Side-chain replacements in a minibinder against an anti-sigma factor antagonist

The starting design was a helical minibinder of 71 residues, modelled against an anti-sigma factor antagonist from Thermomonosporaceae.

Target sequence: MGLALHTTRQDGRATIAARGSIDLHSSDELRSRLTELVDAGEREVVVDLTAVDFCDSSGLNVLVRAYKHARAQNATLTVTGAYGRVENVLRTTGLDRFLIGGAAGEGVGT

Starting binder sequence: PREIKEEAKRLRKIAYRKYRRGEISKEEYESLDLLLAAIELAVRDLGDEGDEEDVRYMRRELERVKRFLFQ

Co-folded model of the target and the binder:
């Protein structure tokens, strides 16, 4: 099963929408695309995982490395749309504070 | 927090051995490995000074994994 990536750009924000599986076979493609965006000077990179139905430790490593790479170049990288096991793991470990970002609204109401 | 990372690393090795021996399923191994790898990444790459709440949650998850693996 493969990975499909679609990039859109608006006002210095690049969004990569991922579809499929992020695993050992496909993670290098995601890593390469994220590196290209940051190195091209994109100040905000958003990885949309809404259509990702599987992510293993290789995929998670790519996301964390890309986050650090972006920070090193004074850019931001955030993840949106994670669900299921991936979302649970991010929340449990506190990675959500960094990857999902404080830019997520505080929510209307409490 | 460093102890949490080292424990996660140790448990990943144990989980892999149990999976190879047929003691846990592939699905169980994949779930445990993802969680444990995430703990390692959180501690190593995002700093020792994670939120106190995050550390507490990770400790709970490590205890749950240990109960599962050593029951």
């Amino acid at each position: 099963m493969g990975l499909a990536l679609h990039t859109t750009r608006q006002d210095g924000r690049a969004t990569i929408a991922a579809r499929g599986s992020i695993d050992l076979h496909s993670s290098d493609e995601l890593r390469s695309r994220l590196t290209e965006l940051v190195d091209a000077g994109e100040r905000e990179v958003v990885v949309d995982l809404t259509a990702v139905d599987f992510c293993d430790s290789s995929g998670l490593n790519v996301l964390v490395r890309a986050y650090k790479h972006a920070r090193a170049q004074n850019a931001t990288l955030t993840v949106t749309g994670a669900y299921g096991r991936v979302e649970n793991v991010l929340r449990t470990t506190g990675l959500d504070r960094f990857l999902i970002g404080g830019a997520a609204g505080e929510g209307v109401g409490t | 927090p460093r102890e949490i990372k080292e424990e996660a690393k140790r448990l990943r090795k144990i989980a892999y051995r149990k999976y190879r021996r047929g003691e846990i399923s592939k699905e169980e191994y994949e779930s445990l490995d993802l969680l444990l790898a995430a703990i390692e990444l959180a501690v190593r790459d995002l700093g020792d000074e994670g939120d106190e709440e995050d550390v507490r949650y990770m400790r709970r998850e490590l205890e749950r994994v240990k109960r599962f693996l050593f029951q």

All structures and all effects of sequence changes described here were computed predictions, and none was measured.

The binder's second helix lay across a largely nonpolar, helical face of the target. Binder L34 sat against target D56, L60, R85 and V89, and binder L41 against target L60, N61 and V64. Binder L35, A38, A42 and L46 together covered target V89, T92, T93, L95, F98 and Y67. At the edges, binder S31 formed a hydrogen bond with target R85, and binder D45 a salt bridge with target K68. From the binder's third helix, D54 paired with target R97, M58 rested on target T93, and E61 on target T92.

Each trial made one replacement in the reference, meaning the best binder so far, and was judged against it.

Per the model, M58T probably left recognition of the target intact. The shorter threonine only grazed target T93, where methionine had rested, and binder L46 lost its contact with target L95. Neither contact appeared essential in this setting. The starting design remained the reference.

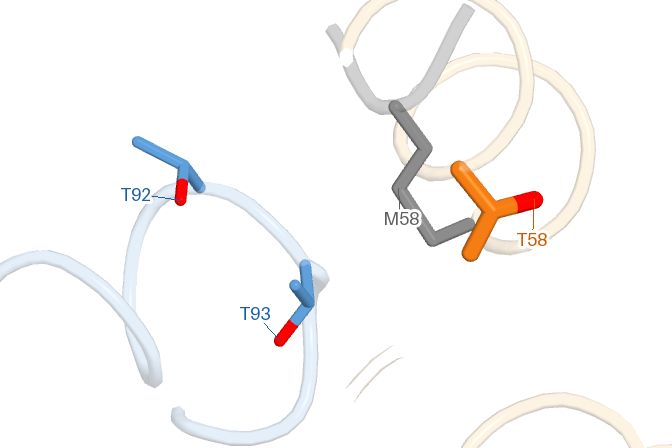
M58T near target T92 and T93, with the old side chain in gray, the new one in orange and target residues in blue. In every panel, a dashed line is a polar contact in that particular model; the text counts only contacts that most of the models share.

The L34K mutant was predicted to bind much less avidly than the reference. Leucine had nestled among target D56, L60, R85 and V89, whereas the lysine variant could not be placed reliably on the target, leaving no new contacts to interpret. A positive charge was presumably costly beside nonpolar side chains and the positive target R85. Leucine stayed.

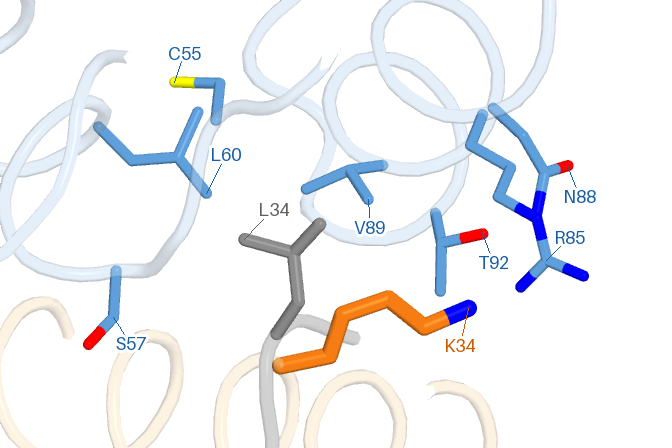
L34K with surrounding target residues, including L60, R85 and V89.

On a quick pass, Y57K seemed to help predicted binding greatly. The tyrosine, on the binder's third helix, had only brushed target T92, while lysine settled against it. A flexible, positively charged chain may have suited this edge of the site better than a rigid ring. Y57K was carried forward in the new reference.

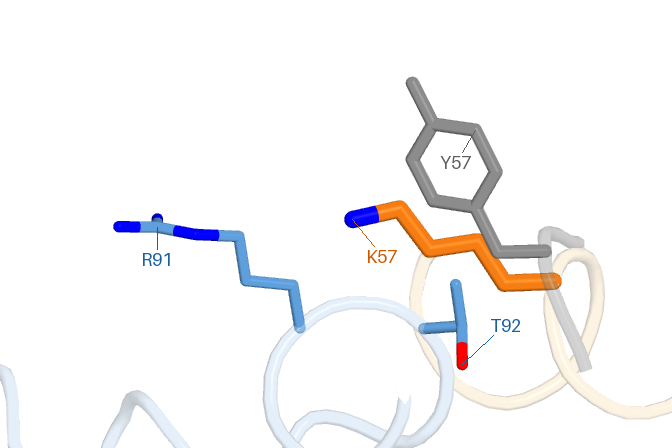
Y57K beside target R91 and T92.

In the model, S31R probably preserved recognition of the target. Serine had both touched target R85 and formed a hydrogen bond with it, but arginine made only glancing contact. Giving up that bond and bringing in a like charge had no evident cost, which suggested a tolerant position. The replacement was not kept.

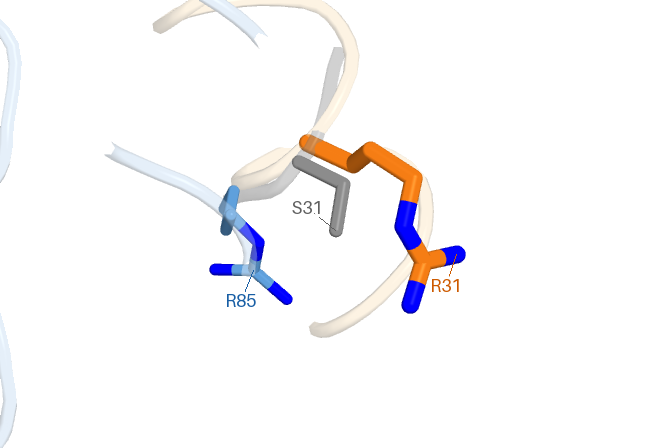
S31R next to target R85.

The L34N mutant was expected to bind far more weakly than the reference. Asparagine formed hydrogen bonds to the backbone of target C55 and S57 and still met target D56, but gave up leucine's contacts with target L60, R85 and V89. Binder R12 and S31 also lost their hydrogen bonds to target S57 and R85, respectively, and binder E30 came away from target F54. The new polar bonds apparently could not make up for the lost nonpolar packing, and leucine was retained.

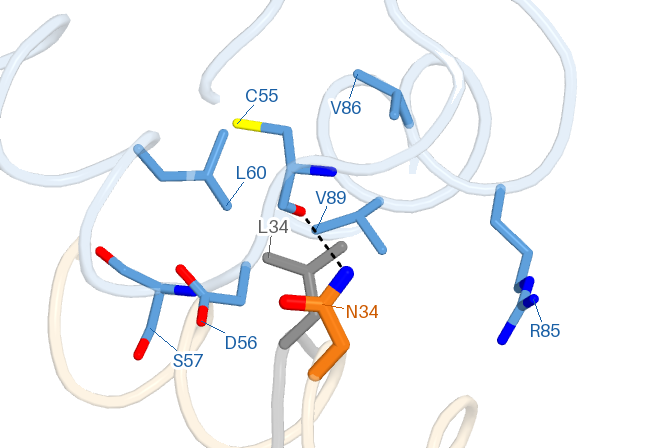
L34N among target C55, D56, S57, L60, R85, V86 and V89.

A quick look at D51A suggested no change in predicted binding. Aspartate and alanine alike made only marginal contact with target R97 from the loop between the binder's second and third helices. Binder K57 gained a hydrogen bond to the backbone of target R91, without evident benefit. The reference was unchanged.

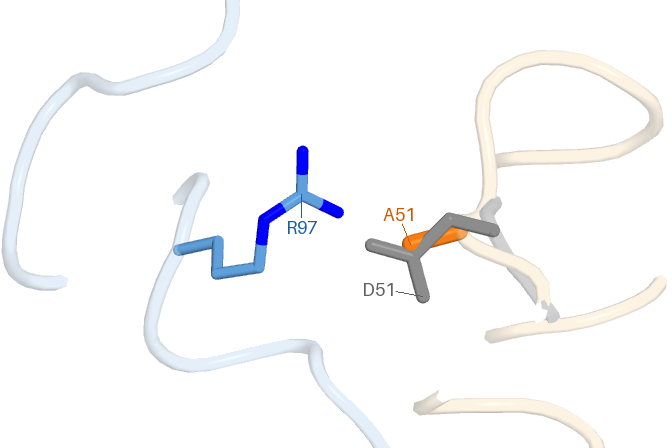
D51A near target R97.

According to the model, A37L probably impaired recognition severely. Both side chains lay against target S57, but with leucine the binder lost contacts elsewhere: the hydrogen bond from R12 to target S57, the packing of D45 against target V64, and that of E49 against target F98. These scattered losses suggested that extra bulk at a tight spot had shifted the way the binder sat. Alanine stayed.

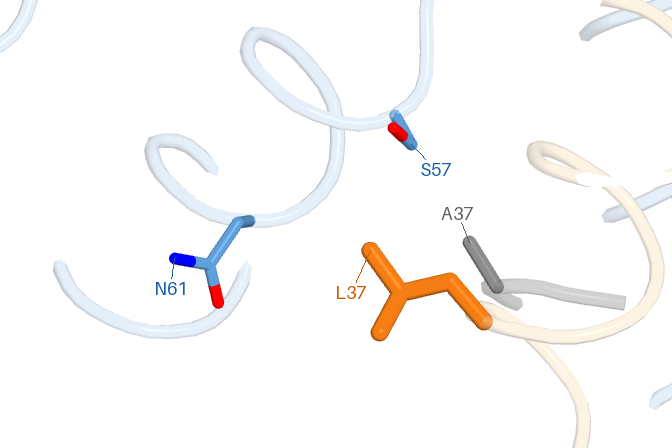
A37L beside target S57 and N61.

The K57R mutant was predicted to bind about as well as the reference. Arginine leaned on target T92 as lysine had and added a hydrogen bond to its backbone, while binder D54 lost contact with target G94. Either long, positive side chain appeared to serve here. Lysine remained in the reference.

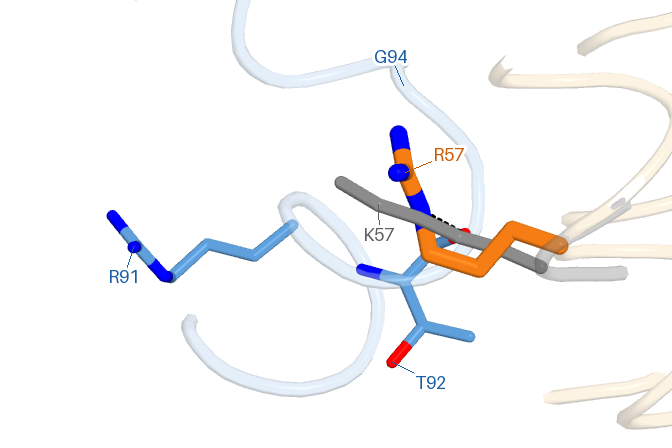
K57R with target R91, T92 and G94.

On a quick pass, D54E seemed to hurt predicted binding badly. Glutamate preserved aspartate's salt bridge to target R97 and its contact with target G94, and also pressed against that same arginine. The contacts therefore did not explain the drop. One possibility was that the longer chain could maintain the charge pair only in a strained arrangement. Aspartate was retained.

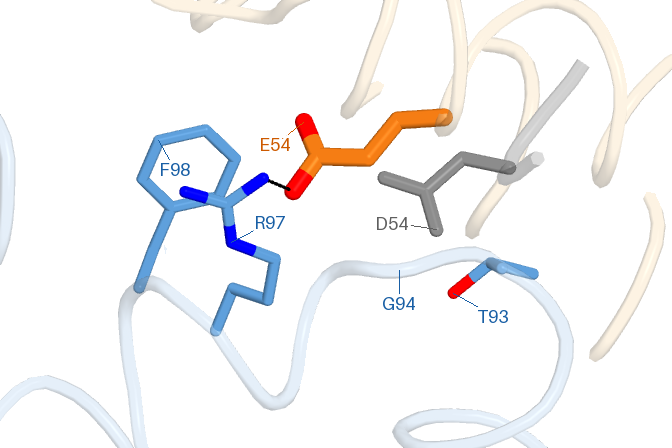
D54E among target T93, G94, R97 and F98.

Per the model, D33G probably weakened recognition by a wide margin. Aspartate had only skimmed target S57, and glycine made no consistent contact. Elsewhere, binder R12 lost its hydrogen bond to target S57, and binder E30 and L35 parted from target F54 and V89, respectively. Glycine favors helices poorly, so it may have loosened the second helix right beside binder L34. The replacement was set aside.

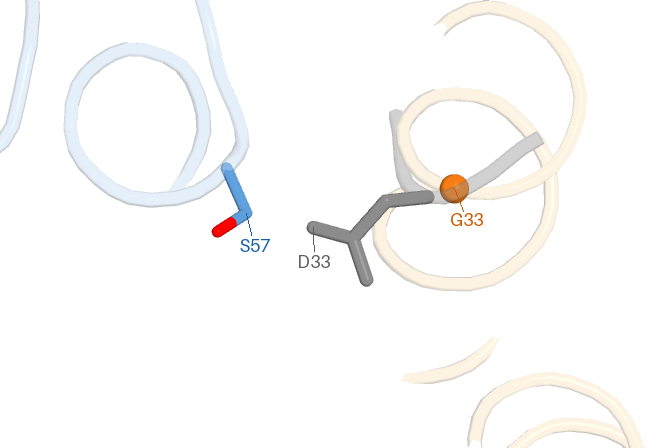
D33G near target S57.

The G50V mutant was predicted to bind more avidly than the reference. Glycine in this binder loop had just reached target R97, and valine made only faint contact with target R97 and F98. The clearer changes lay elsewhere. Binder I39 came to rest on target T93, and binder D51 formed a salt bridge with target R97. Meanwhile binder L35 left target V89, and binder D45 lost its packing and salt bridge with target K68. Valine may have restricted the loop to a more favorable shape. The reference became G50V+Y57K.

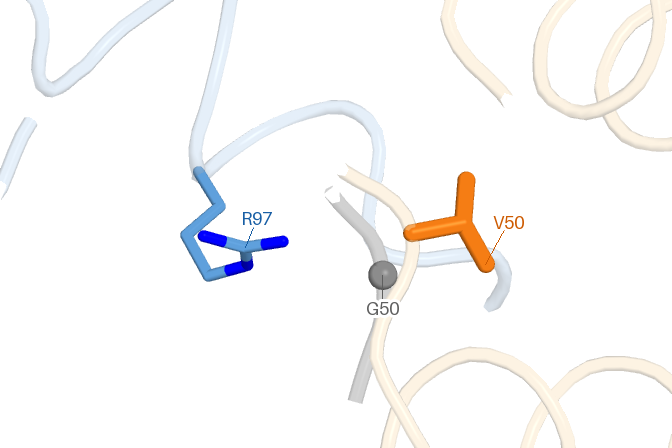
G50V next to target R97.

At a glance, K57H seemed to reduce predicted binding. In the current reference, lysine lightly touched target R91, T92 and G94, whereas histidine kept only a faint contact with target T92. Together with the tyrosine and arginine results, this suggested a preference for flexible reach and positive charge over a ring that is mostly neutral. Lysine stayed.

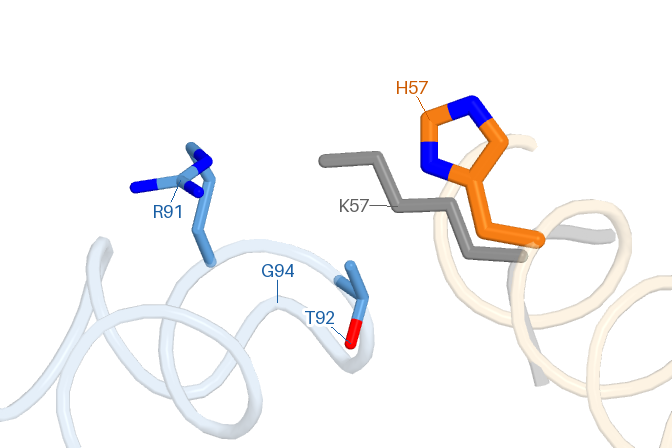
K57H beside target R91, T92 and G94.

In the model, E27D probably left recognition as it was. Glutamate had hardly engaged target R85, while aspartate formed a salt bridge with it and a hydrogen bond through the binder's backbone. Polar pairs at the rim of an interface compete with water, which might explain why these brought no advantage. The replacement was not carried forward.

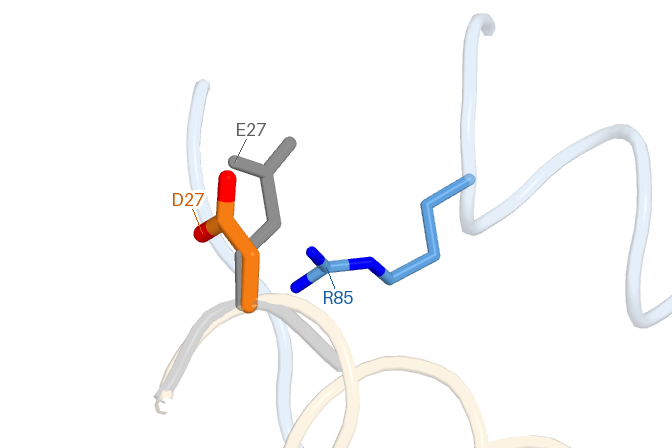
E27D near target R85.

The A42V mutant was expected to bind much as the reference did. Valine rested on target L95 just as alanine had. Binder L46 gained contact with target K68, and binder I39 lost contact with target T93. The small branched side chain was accommodated but reached no new target residue, and the reference stood.

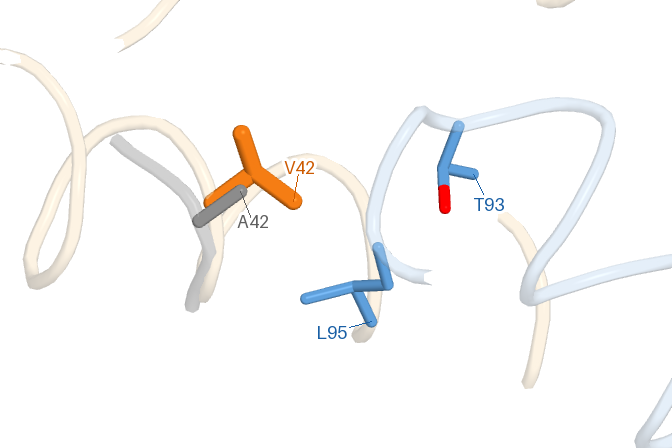
A42V with target T93 and L95.

A quick pass on L34M pointed to weaker predicted binding. Methionine kept leucine's contacts with target D56, L60, R85, V86 and V89 and extended to target C55, so lost contacts did not account for the result. The penalty was milder than with lysine or asparagine, suggesting that nonpolar character mattered here and that leucine's compact, branched shape mattered too. Leucine was retained.

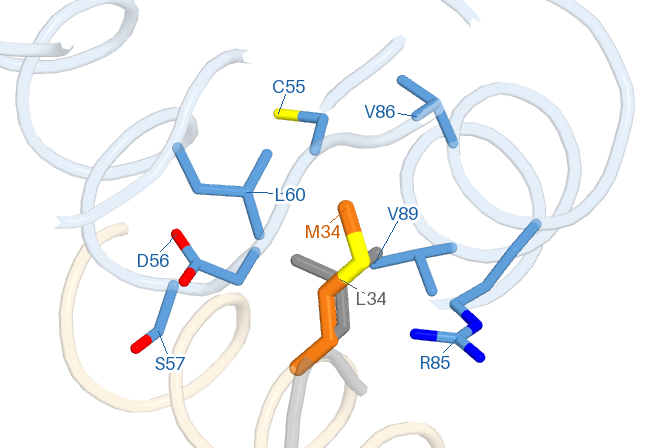
L34M among target residues including C55, D56, L60, R85, V86 and V89.

According to the model, A42F probably made little difference to recognition. Where alanine had met only target L95, the ring spread over target T93, G94, L95 and F98, while binder I39 came off target T93. The cost of fitting a rigid, bulky ring may have cancelled the benefit of wider coverage. The reference did not change.

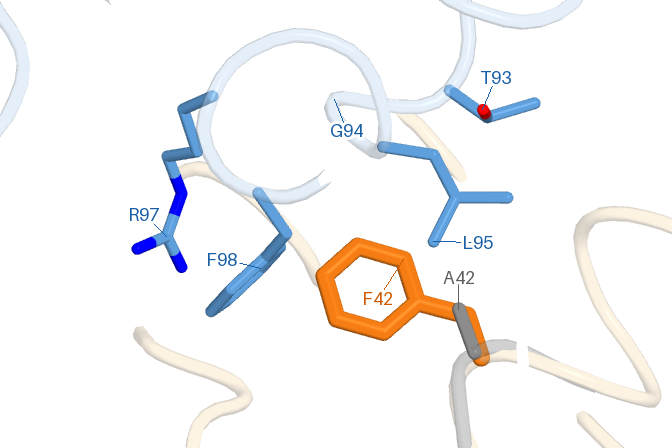
A42F beside target T93, G94, L95, R97 and F98.

The A42M mutant was predicted to bind more tightly than the reference. Methionine kept alanine's contact with target L95 and reached target G94 and F98 as well. Binder L46 gained contact with target K68 and binder I39 lost contact with target T93, but both shifts had also occurred with valine. Methionine plausibly offered more reach than valine and an easier fit than phenylalanine, although contacts alone did not establish this. The replacement was kept.

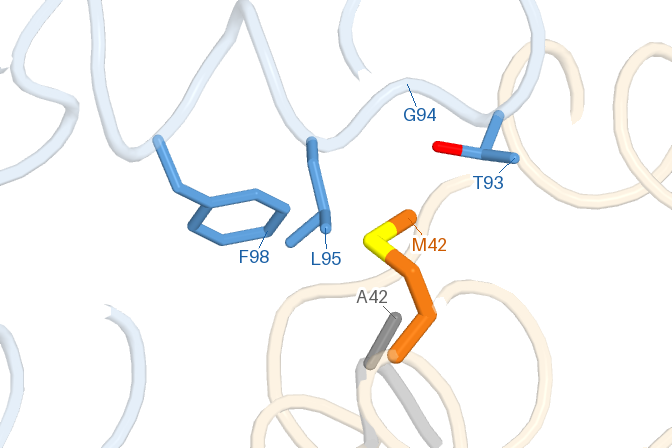
A42M with target T93, G94, L95 and F98.

The best design overall was A42M+G50V+Y57K. Its predicted binding was far better than that of the starting design, and its interface was modelled with confidence.

Final binder sequence: PREIKEEAKRLRKIAYRKYRRGEISKEEYESLDLLLAAIELMVRDLGDEVDEEDVRKMRRELERVKRFLFQ

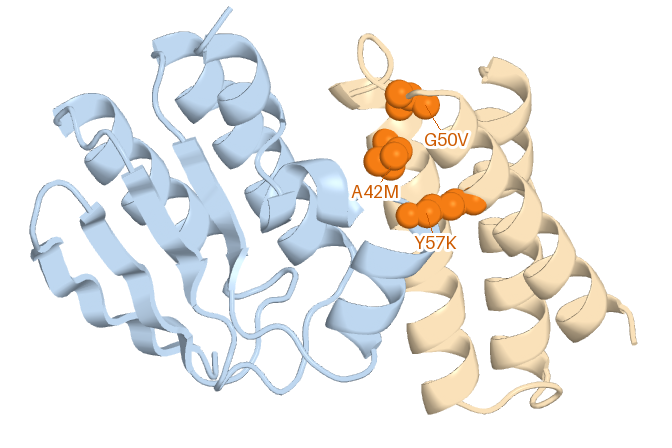
The final complex, with the target in pale blue, the binder in pale orange and the side chains of binder M42, V50 and K57 as orange spheres.

Taken together, the predictions favored a binder that laid a nonpolar helical face across target L60, V64, V86, V89, L95 and F98. Binder L34, L35, A38, L41, M42 and L46 formed that face, though of these only positions 34 and 42 were varied. Leucine was preferred at 34 and flexible methionine at 42, with a small alanine at nearby 37, facing target S57. Valine was favored over glycine at binder loop position 50, and lysine or arginine over a ring at binder position 57, near target T92. Around this core, acidic binder residues met target arginines: E30 with target R85, E49 with target R71, and D51 and D54 with target R97. Binder position 54 favored aspartate over the longer glutamate, whereas positions 27, 31, 51 and 58 tolerated the replacements tried. The predictions argued most strongly against a charged or polar side chain at binder position 34, bulk at 37, glycine within the helix at 33, a longer acid at 54, and tyrosine at 57.